The target, a bacterial peptidase M15A C-terminal domain-containing protein: MITLTEYYMGRDREFPEEFEGANVEHNAKFLLHQVNGLLKSLNIDNVEVRSGWRPRVINEKVGGSSRSYHIVGRAIDIADPLGGLGIILSQNPEKLRAHQLWLEDPQKTKTWVHLDNGIRKDRESRIFLP

The starting binder, a nanobody numbered sequentially along its chain: QVQLVETGGGLVQAGGSLRLSCVASGGYRIDNHAGWFRQAPGKERDFVAGINSDTRLRYYQDSVKGRFTISRDNAKNTVYLQMNSLKPEDTAVYYCKAFLETKGNKSKDFLVWGRGTLVTVSS

The two are predicted to dock like this:
Amino acid sequence: MITLTEYYMGRDREFPEEFEGANVEHNAKFLLHQVNGLLKSLNIDNVEVRSGWRPRVINEKVGGSSRSYHIVGRAIDIADPLGGLGIILSQNPEKLRAHQLWLEDPQKTKTWVHLDNGIRKDRESRIFLP
Amino acid sequence: QVQLVETGGGLVQAGGSLRLSCVASGGYRIDNHAGWFRQAPGKERDFVAGINSDTRLRYYQDSVKGRFTISRDNAKNTVYLQMNSLKPEDTAVYYCKAFLETKGNKSKDFLVWGRGTLVTVSS
């Protein structure tokens, strides 16, 4: 189970005004409900958060898009050093859909998986290209 | 050259068991992340199991959960896959994948595939 503390990475205390202004707590609670539900349905007990909420300064430092869902607490990067989780998620589009999640193409991310609950034109795979 | 070698493959009857080993050599050590993949004829390479020694997390593809067990012996620099209750659909070439580090420079690691070992499960 991924906790809010793991998701915030201490950034909620470092950037408190942006945390409140972007409604991060509300968005993060909903996102983690969706992500933890997905992981439970796949019998995956624990994962390592690689990137959670990203305030704009942090997002710029890591080269993220200015429109990244990480900025508003609606995206998460989970460590995937062997690429195994990306394969599992790609094979289960019906579970991605059931939990209202999108997966960034694992061939682009390679050592992490990116999940978000953004709004996109529907695709059967639930995989998007950046 | 090749720093990961898989052994333990072979022909086994359905319901049987096999234990695969993956050994790092050539002055390399298996770092904290290692796993097993497989490729059946005409299919893409698929994930089987992974282990993170730092967190002691083990994770499995759903189709093998409860039948396969990944484990690691750091003293022998070896990762194992114990395969029980084998089925014909488990027939594949099994590959070890791991991060390796040199004994003299632990700040550098790199990701390597093994050569593969064939497992054939007959009905």
């Amino acid at each position: 189970m991924i906790t809010l503390t793991e998701y915030y990475m201490g950034r909620d205390r470092e950037f408190p005004e942006e945390f409140e202004g972007a409604n991060v707590e509300h968005n993060a609670k909903f996102l983690l409900h969706q992500v933890n539900g997905l992981l439970k349905s796949l019998n995956i007990d624990n994962v390592e958060v690689r990137s959670g909420w990203r305030p704009r300064v942090i997002n710029e430092k890591v080269g993220g898009s200015s429109r990244s869902y990480h900025i508003v607490g609606r995206a998460i990067d989970i460590a995937d050093p062997l690429g195994g989780l990306g394969i599992i998620l790609s094979q289960n589009p019906e579970k991605l859909r059931a939990h209202q999640l999108w997966l960034e193409d694992p061939q682009k991310t390679k050592t992490w998986v990116h999940l978000d609950n953004g709004i996109r034109k529907d695709r059967e795979s639930r995989i998007f290209l950046p | 050259q090749v720093q990961l070698v898989e052994t333990g493959g072979g022909l086994v009857q359905a319901g049987g068991s096999l234990r695969l080993s993956c050994v790092a050599s050539g002055g390399y050590r298996i770092d904290n992340h290692a796993g097993w993949f497989r490729q059946a004829p005409g299919k893409e390479r698929d994930f089987v199991a992974g282990i993170n020694s730092d967190t002691r997390l083990r994770y499995y593809q759903d189709s093998v959960k409860g039948r396969f067990t990944i484990s690691r012996d750091n003293a022998k620099n070896t990762v194992y896959l114990q395969m029980n209750s084998l089925k014909p659909e488990d027939t594949a070439v099994y590959y070890c994948k791991a991060f390796l580090e040199t004994k003299g420079n632990k700040s550098k690691d790199f990701l390597v595939w093994g050569r593969g070992t064939l497992v054939t499960v007959s009905s």

The site on the target combined a loop bearing Pro81 and Leu82, a helix including Gly84, Ile87, Ile88 and Gln91, and a more polar stretch from Asn43 to Glu48. At the start, the binder's His33 and Phe99 lay against Pro81 and Leu82, its Lys97 hydrogen-bonded to the Leu82 backbone, and its framework residues Phe37 and Phe47 met the helix. All structures and changes in binding described here were predicted, not measured. Each design was made from, and compared with, the best so far, called the reference.

## Design 1: positions 33 and 99

Swapping histidine 33 to aspartate and phenylalanine 99 to valine lowered predicted affinity. Both original rings, one in CDR1 and one in CDR3, had rested on the target's Pro81 and Leu82. A carboxylate seemed a poor partner for that nonpolar pair, but the variant could not be placed reliably, and this design alone did not separate the swaps.

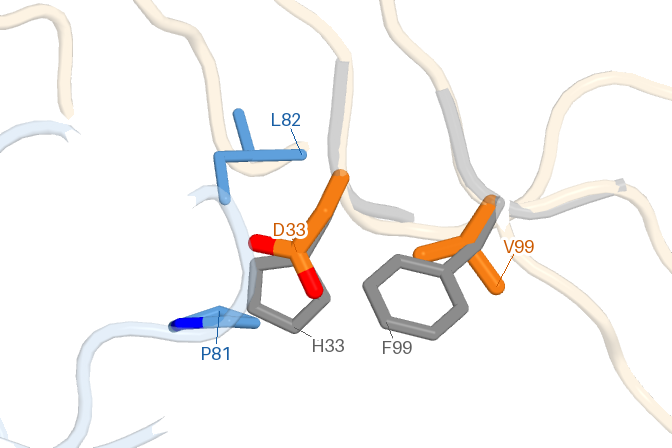
Histidine 33 to aspartate and phenylalanine 99 to valine, laid onto the reference pose, with old side chains gray, new ones orange, and target Pro81 and Leu82 blue. Throughout, dashed lines are the polar contacts of just the one model drawn; the text goes by what most predictions agree on, which may be fewer bonds.

## Design 2: positions 35 and 99

With glycine 35 changed to serine and phenylalanine 99 to tyrosine, the modelled interface deteriorated sharply. Gly35 in CDR1 had grazed the target's Leu82, which the binder's Phe99 also covered. Each swap added a hydroxyl that may have been costly to bury, although the new contacts were uncertain.

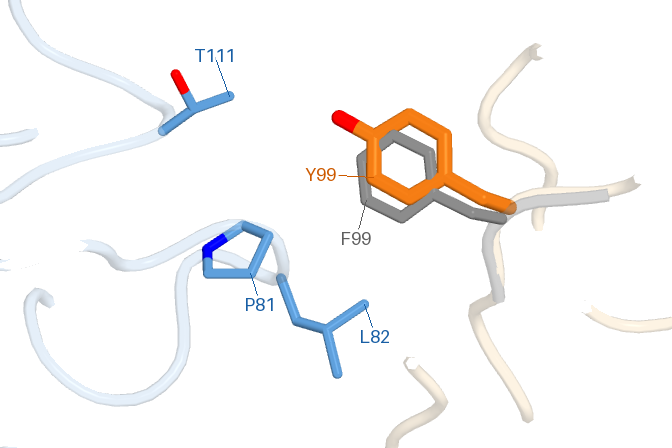
Phenylalanine 99 to tyrosine, laid onto the reference pose beside target Pro81, Leu82 and Thr111.

## Design 3: positions 33 and 99

This design combined histidine 33 to methionine with phenylalanine 99 to glutamate, and predicted affinity fell. Flexible chains, one of them charged, replaced both rings over the target's Pro81 and Leu82. No dependable arrangement emerged, so the cost of stripping water from glutamate was only one possible cause.

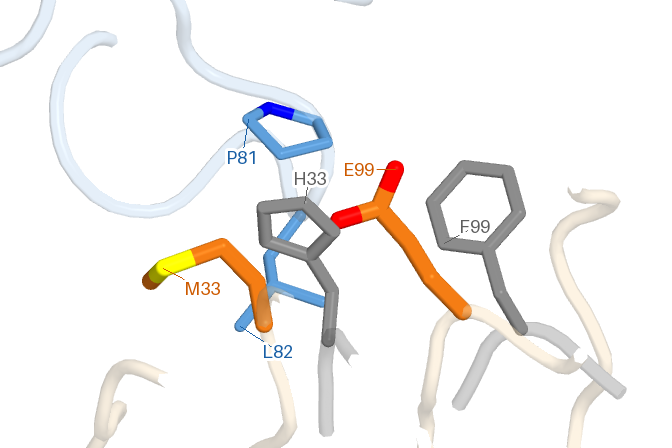
Histidine 33 to methionine and phenylalanine 99 to glutamate, with target Pro81 and Leu82.

## Design 4: positions 33 and 34

Two neighbouring CDR1 swaps, histidine 33 to tyrosine and alanine 34 to leucine, brought a large fall in predicted affinity. His33 had sat against the target's Pro81 and Leu82, while Ala34 just reached Leu82. The added bulk may have crowded the contact or disturbed the nanobody's own packing, but the model was too uncertain to tell.

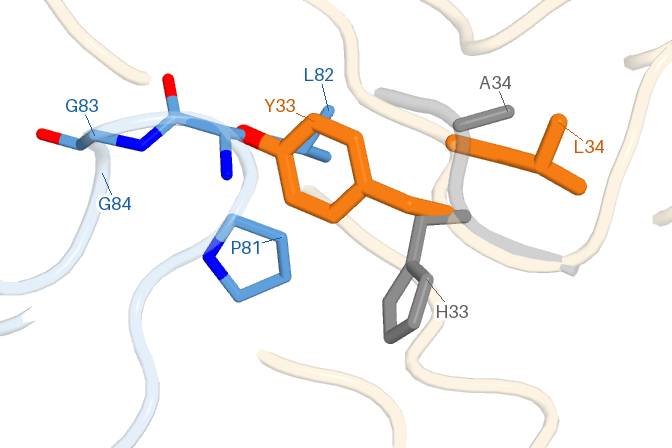
Histidine 33 to tyrosine and alanine 34 to leucine, laid onto the reference pose with target Pro81, Leu82, Gly83 and Gly84.

## Design 5: position 29

After a swap of arginine 29 to serine, the modelled interface deteriorated. This CDR1 arginine had made no lasting contact with the target, and the variant's position was unclear. The contacts did not explain the loss.

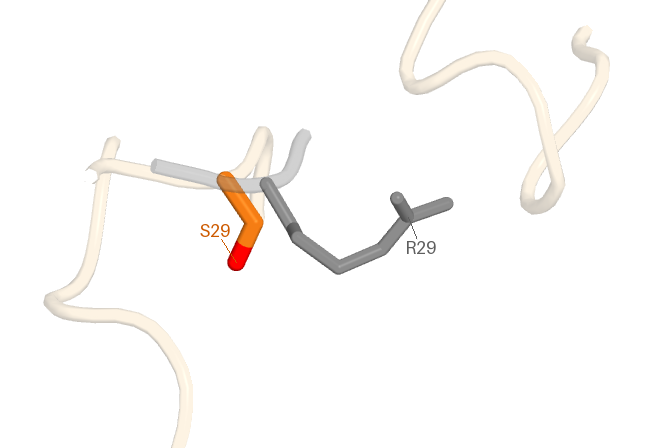
Arginine 29 to serine, with no target residue near enough to draw.

## Design 6: position 99

Phenylalanine 99 to valine, made alone, raised predicted affinity greatly, and this design became the reference. Where the ring had covered the target's Pro81 and Leu82, valine only brushed Pro81. Elsewhere, the binder's Thr55 gained packing and hydrogen bonds with the target's Asn46, while the binder's Asp62 and Lys65 lost their contacts with Asn43.

The smaller side chain probably let the nanobody settle differently, bringing CDR2 against the target. Since design 1 had contained the same valine, its loss could now be traced to aspartate at position 33.

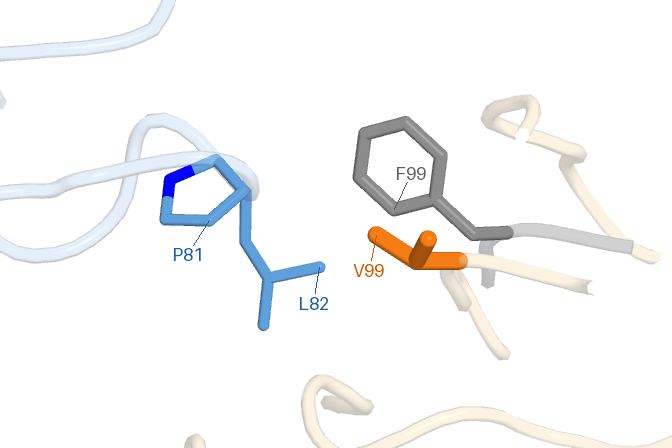
Phenylalanine 99 to valine, beside target Pro81 and Leu82.

## Design 7: position 52

Changing asparagine 52 to phenylalanine made the modelled interface much worse. Asn52 in CDR2 had been in light contact with the target's Glu48. Although the variant had no trustworthy placement, a large ring unable to donate a conventional hydrogen bond seemed ill suited to that acidic neighbour.

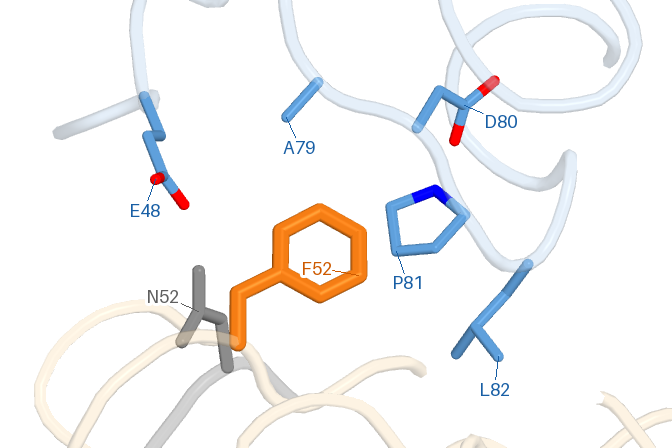
Asparagine 52 to phenylalanine, with target Glu48, Ala79, Asp80, Pro81 and Leu82.

## Design 8: position 97

Lysine 97 to arginine left predicted affinity essentially unchanged, and the reference kept its lysine. At this CDR3 position, arginine preserved the hydrogen bond to the backbone of the target's Leu82 but lost the packing against it. This suggested that a positively charged donor mattered more than the exact fit of the chain.

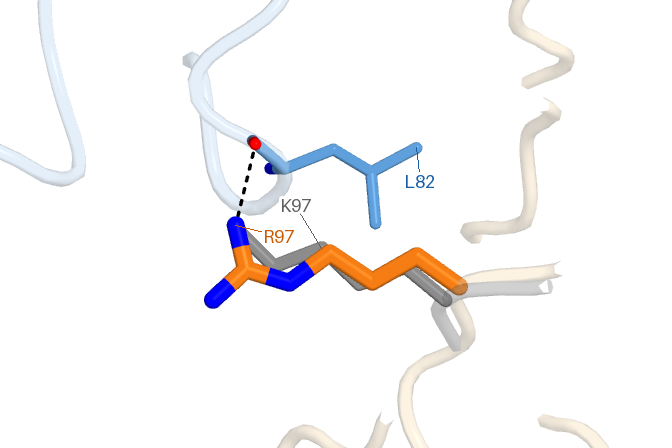
Lysine 97 to arginine, beside target Leu82.

## Design 9: position 59

When tyrosine 59 was changed to glycine, predicted affinity fell steeply. In the reference, this CDR2 ring lay across the target's Ile44, Gly84, Leu85 and Ile88. The new complex was poorly defined, but removing the side chain presumably left that hydrophobic patch uncovered.

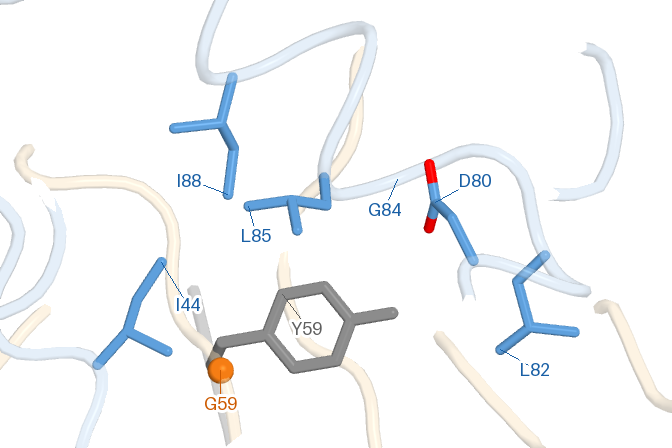
Tyrosine 59 to glycine, with target residues including Ile44, Gly84, Leu85 and Ile88.

## Design 10: positions 56 and 99

Arginine 56 to glutamine, together with valine 99 to aspartate, caused a severe deterioration of the modelled interface. The old side chains had only skimmed the target, at Asn46 and Pro81 respectively, and the new ones could not be located with confidence. A charge beside nonpolar Pro81 was a plausible cause, though neither swap was tested alone.

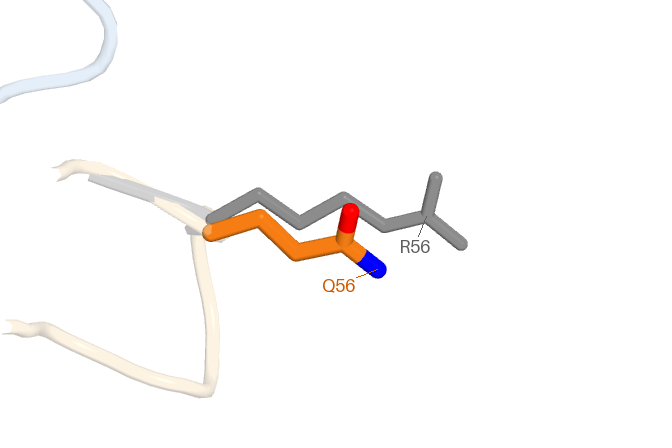
Arginine 56 to glutamine, laid onto the reference pose, with no target residue close enough to show.

## Design 11: positions 50 and 97

Swaps of glycine 50 to glutamine and lysine 97 to glutamine sent predicted affinity far down. Gly50 in CDR2 had lightly touched the target's Leu82, against which the binder's Lys97 packed and hydrogen-bonded. Crowding at one position or a shorter, neutral donor at the other could have been responsible, and no clear structure distinguished the two.

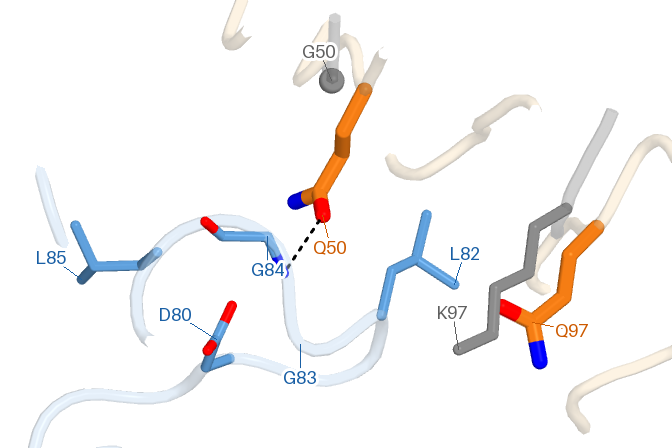
Glycine 50 to glutamine and lysine 97 to glutamine, with target Asp80, Leu82, Gly83, Gly84 and Leu85.

## Design 12: positions 56 and 98

Here arginine 56 to lysine accompanied alanine 98 to methionine, and the modelled interface deteriorated greatly. Their faint contacts with the target, at Asn46 and Leu82 respectively, disappeared. The binder's Thr55 also lost its packing and hydrogen bonds with Asn46. Those contacts had appeared with the gain in design 6, which supported their importance without showing which swap disrupted them.

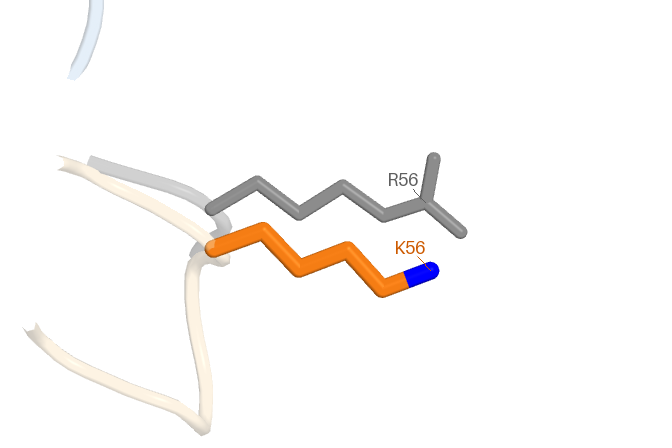
Arginine 56 to lysine, with no target residue within drawing range.

## Design 13: position 59

Tyrosine 59 to arginine produced a large drop in predicted affinity. A charged, flexible chain replaced the ring over the target's Ile44, Gly84, Leu85 and Ile88, and no convincing binding geometry remained. Taken with the glycine result, this implied that the patch needed a broad hydrophobic face, which size alone could not supply.

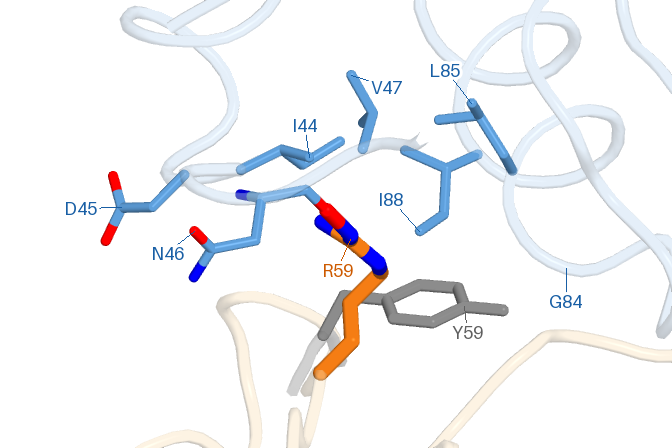
Tyrosine 59 to arginine, with target residues including Ile44, Gly84, Leu85 and Ile88.

## Design 14: positions 33 and 52

Pairing histidine 33 to leucine with asparagine 52 to glutamine left the modelled interface far poorer. The first swap removed the ring on the target's Pro81 and Leu82, and the second lengthened the amide near its Glu48. Either might have spoiled the fit, as the new contacts were unresolved.

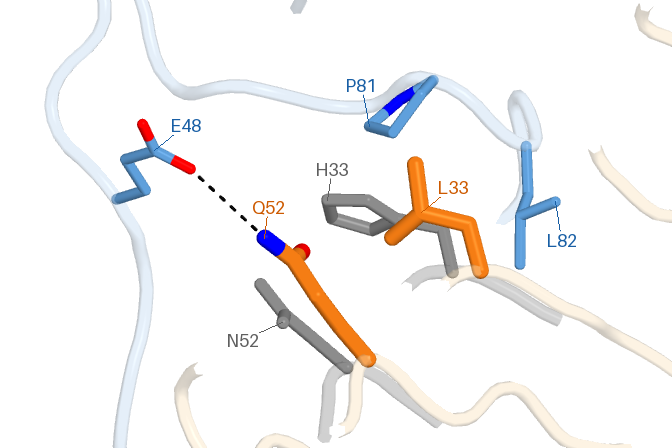
Histidine 33 to leucine and asparagine 52 to glutamine, with target Glu48, Pro81 and Leu82.

## Design 15: position 33

With histidine 33 to phenylalanine as the only swap, predicted affinity fell sharply. Histidine's partners on the target, Pro81 and Leu82, were nonpolar, yet the more hydrophobic ring gave no reliable complex. Histidine's compact shape or its polar ring nitrogens therefore seemed to matter, beyond aromaticity alone.

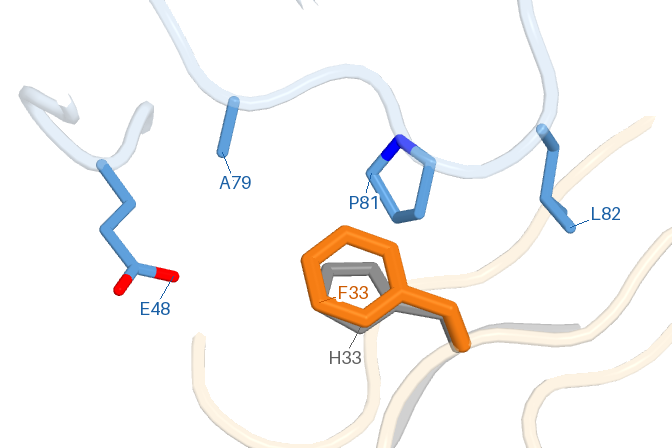
Histidine 33 to phenylalanine, with target Glu48, Ala79, Pro81 and Leu82.

## Design 16: position 97

On changing lysine 97 to methionine, the modelled interface deteriorated severely. Methionine resembled lysine's nonpolar stem but lacked the charged tip that had bonded to the backbone of the target's Leu82. Its placement was uncertain, but the contrast with arginine pointed to a need for a long, positively charged donor.

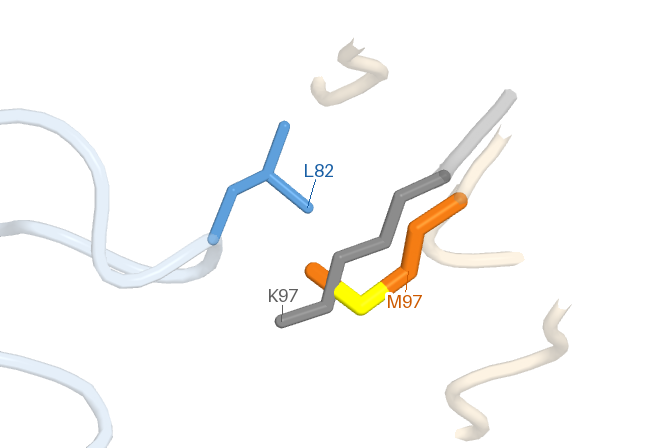
Lysine 97 to methionine, beside target Leu82.

## Design 17: positions 54 and 111

Aspartate 54 to lysine and leucine 111 to isoleucine together raised predicted affinity, giving a new reference. Asp54 in CDR2 had lacked a stable partner on the target, whereas Lys54 formed a salt bridge with the target's Glu48, which also gained a hydrogen bond from the binder's Asn52. In CDR3, Ile111 settled against the target's Pro81, where leucine had only grazed Pro81 and Leu82. Better charge pairing and closer packing may both have contributed, but their shares were not separated.

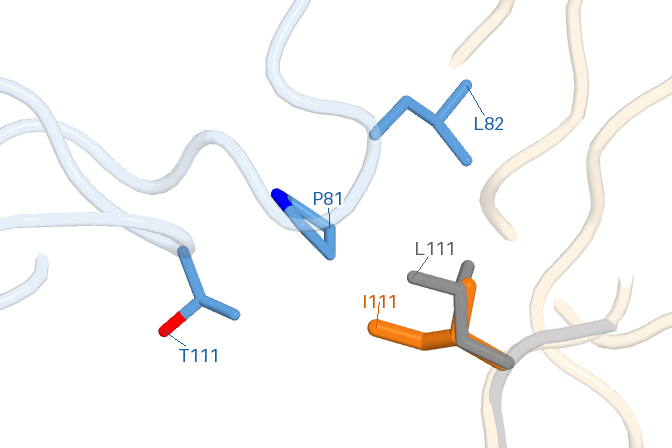
Leucine 111 to isoleucine, with target Pro81, Leu82 and Thr111.

## What the predictions favored

The best design overall carried aspartate 54 to lysine, phenylalanine 99 to valine and leucine 111 to isoleucine. Its interface was modelled with confidence, and its predicted affinity stood far above that of the start.

Its sequence: QVQLVETGGGLVQAGGSLRLSCVASGGYRIDNHAGWFRQAPGKERDFVAGINSKTRLRYYQDSVKGRFTISRDNAKNTVYLQMNSLKPEDTAVYYCKAVLETKGNKSKDFIVWGRGTLVTVSS

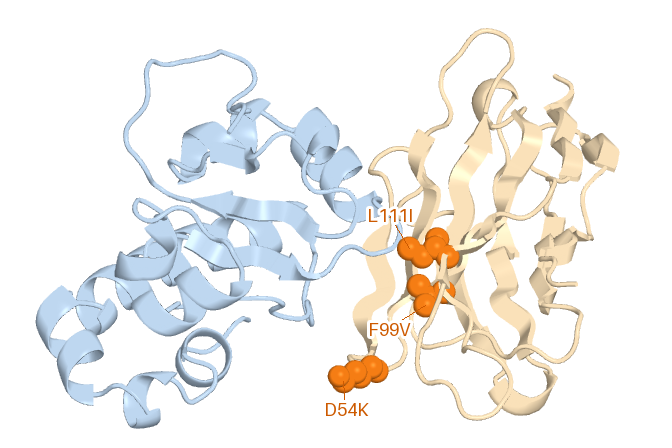
The final complex, with the target pale blue, the binder pale orange and the side chains that differ from the start as orange spheres.

Around the target's Pro81 and Leu82, the predictions favored a binder with histidine at 33, branched nonpolar side chains at 99 and 111, and lysine or arginine at 97 to bond with the Leu82 backbone. Over the target's Ile44, Gly84 and Ile88, they favored tyrosine at 59. The binder's framework completed the contact with the helix, Phe47 through packing and Asp46 and Gln61 through hydrogen bonds to Gln91, although these positions were never varied. Along the target's polar stretch, the preferred arrangement paired Asn46 with the binder's Thr55, and Glu48 with its Asn52 and Lys54.

The predictions disfavored aspartate or phenylalanine at binder position 33, phenylalanine at 52 or 99, loss of the ring at 59, loss of the charged donor at 97 and, for no evident reason, serine at 29. Acidic residues at 99 and added bulk at 34, 35, 50 or 98 also looked best avoided, though that evidence came only from paired swaps.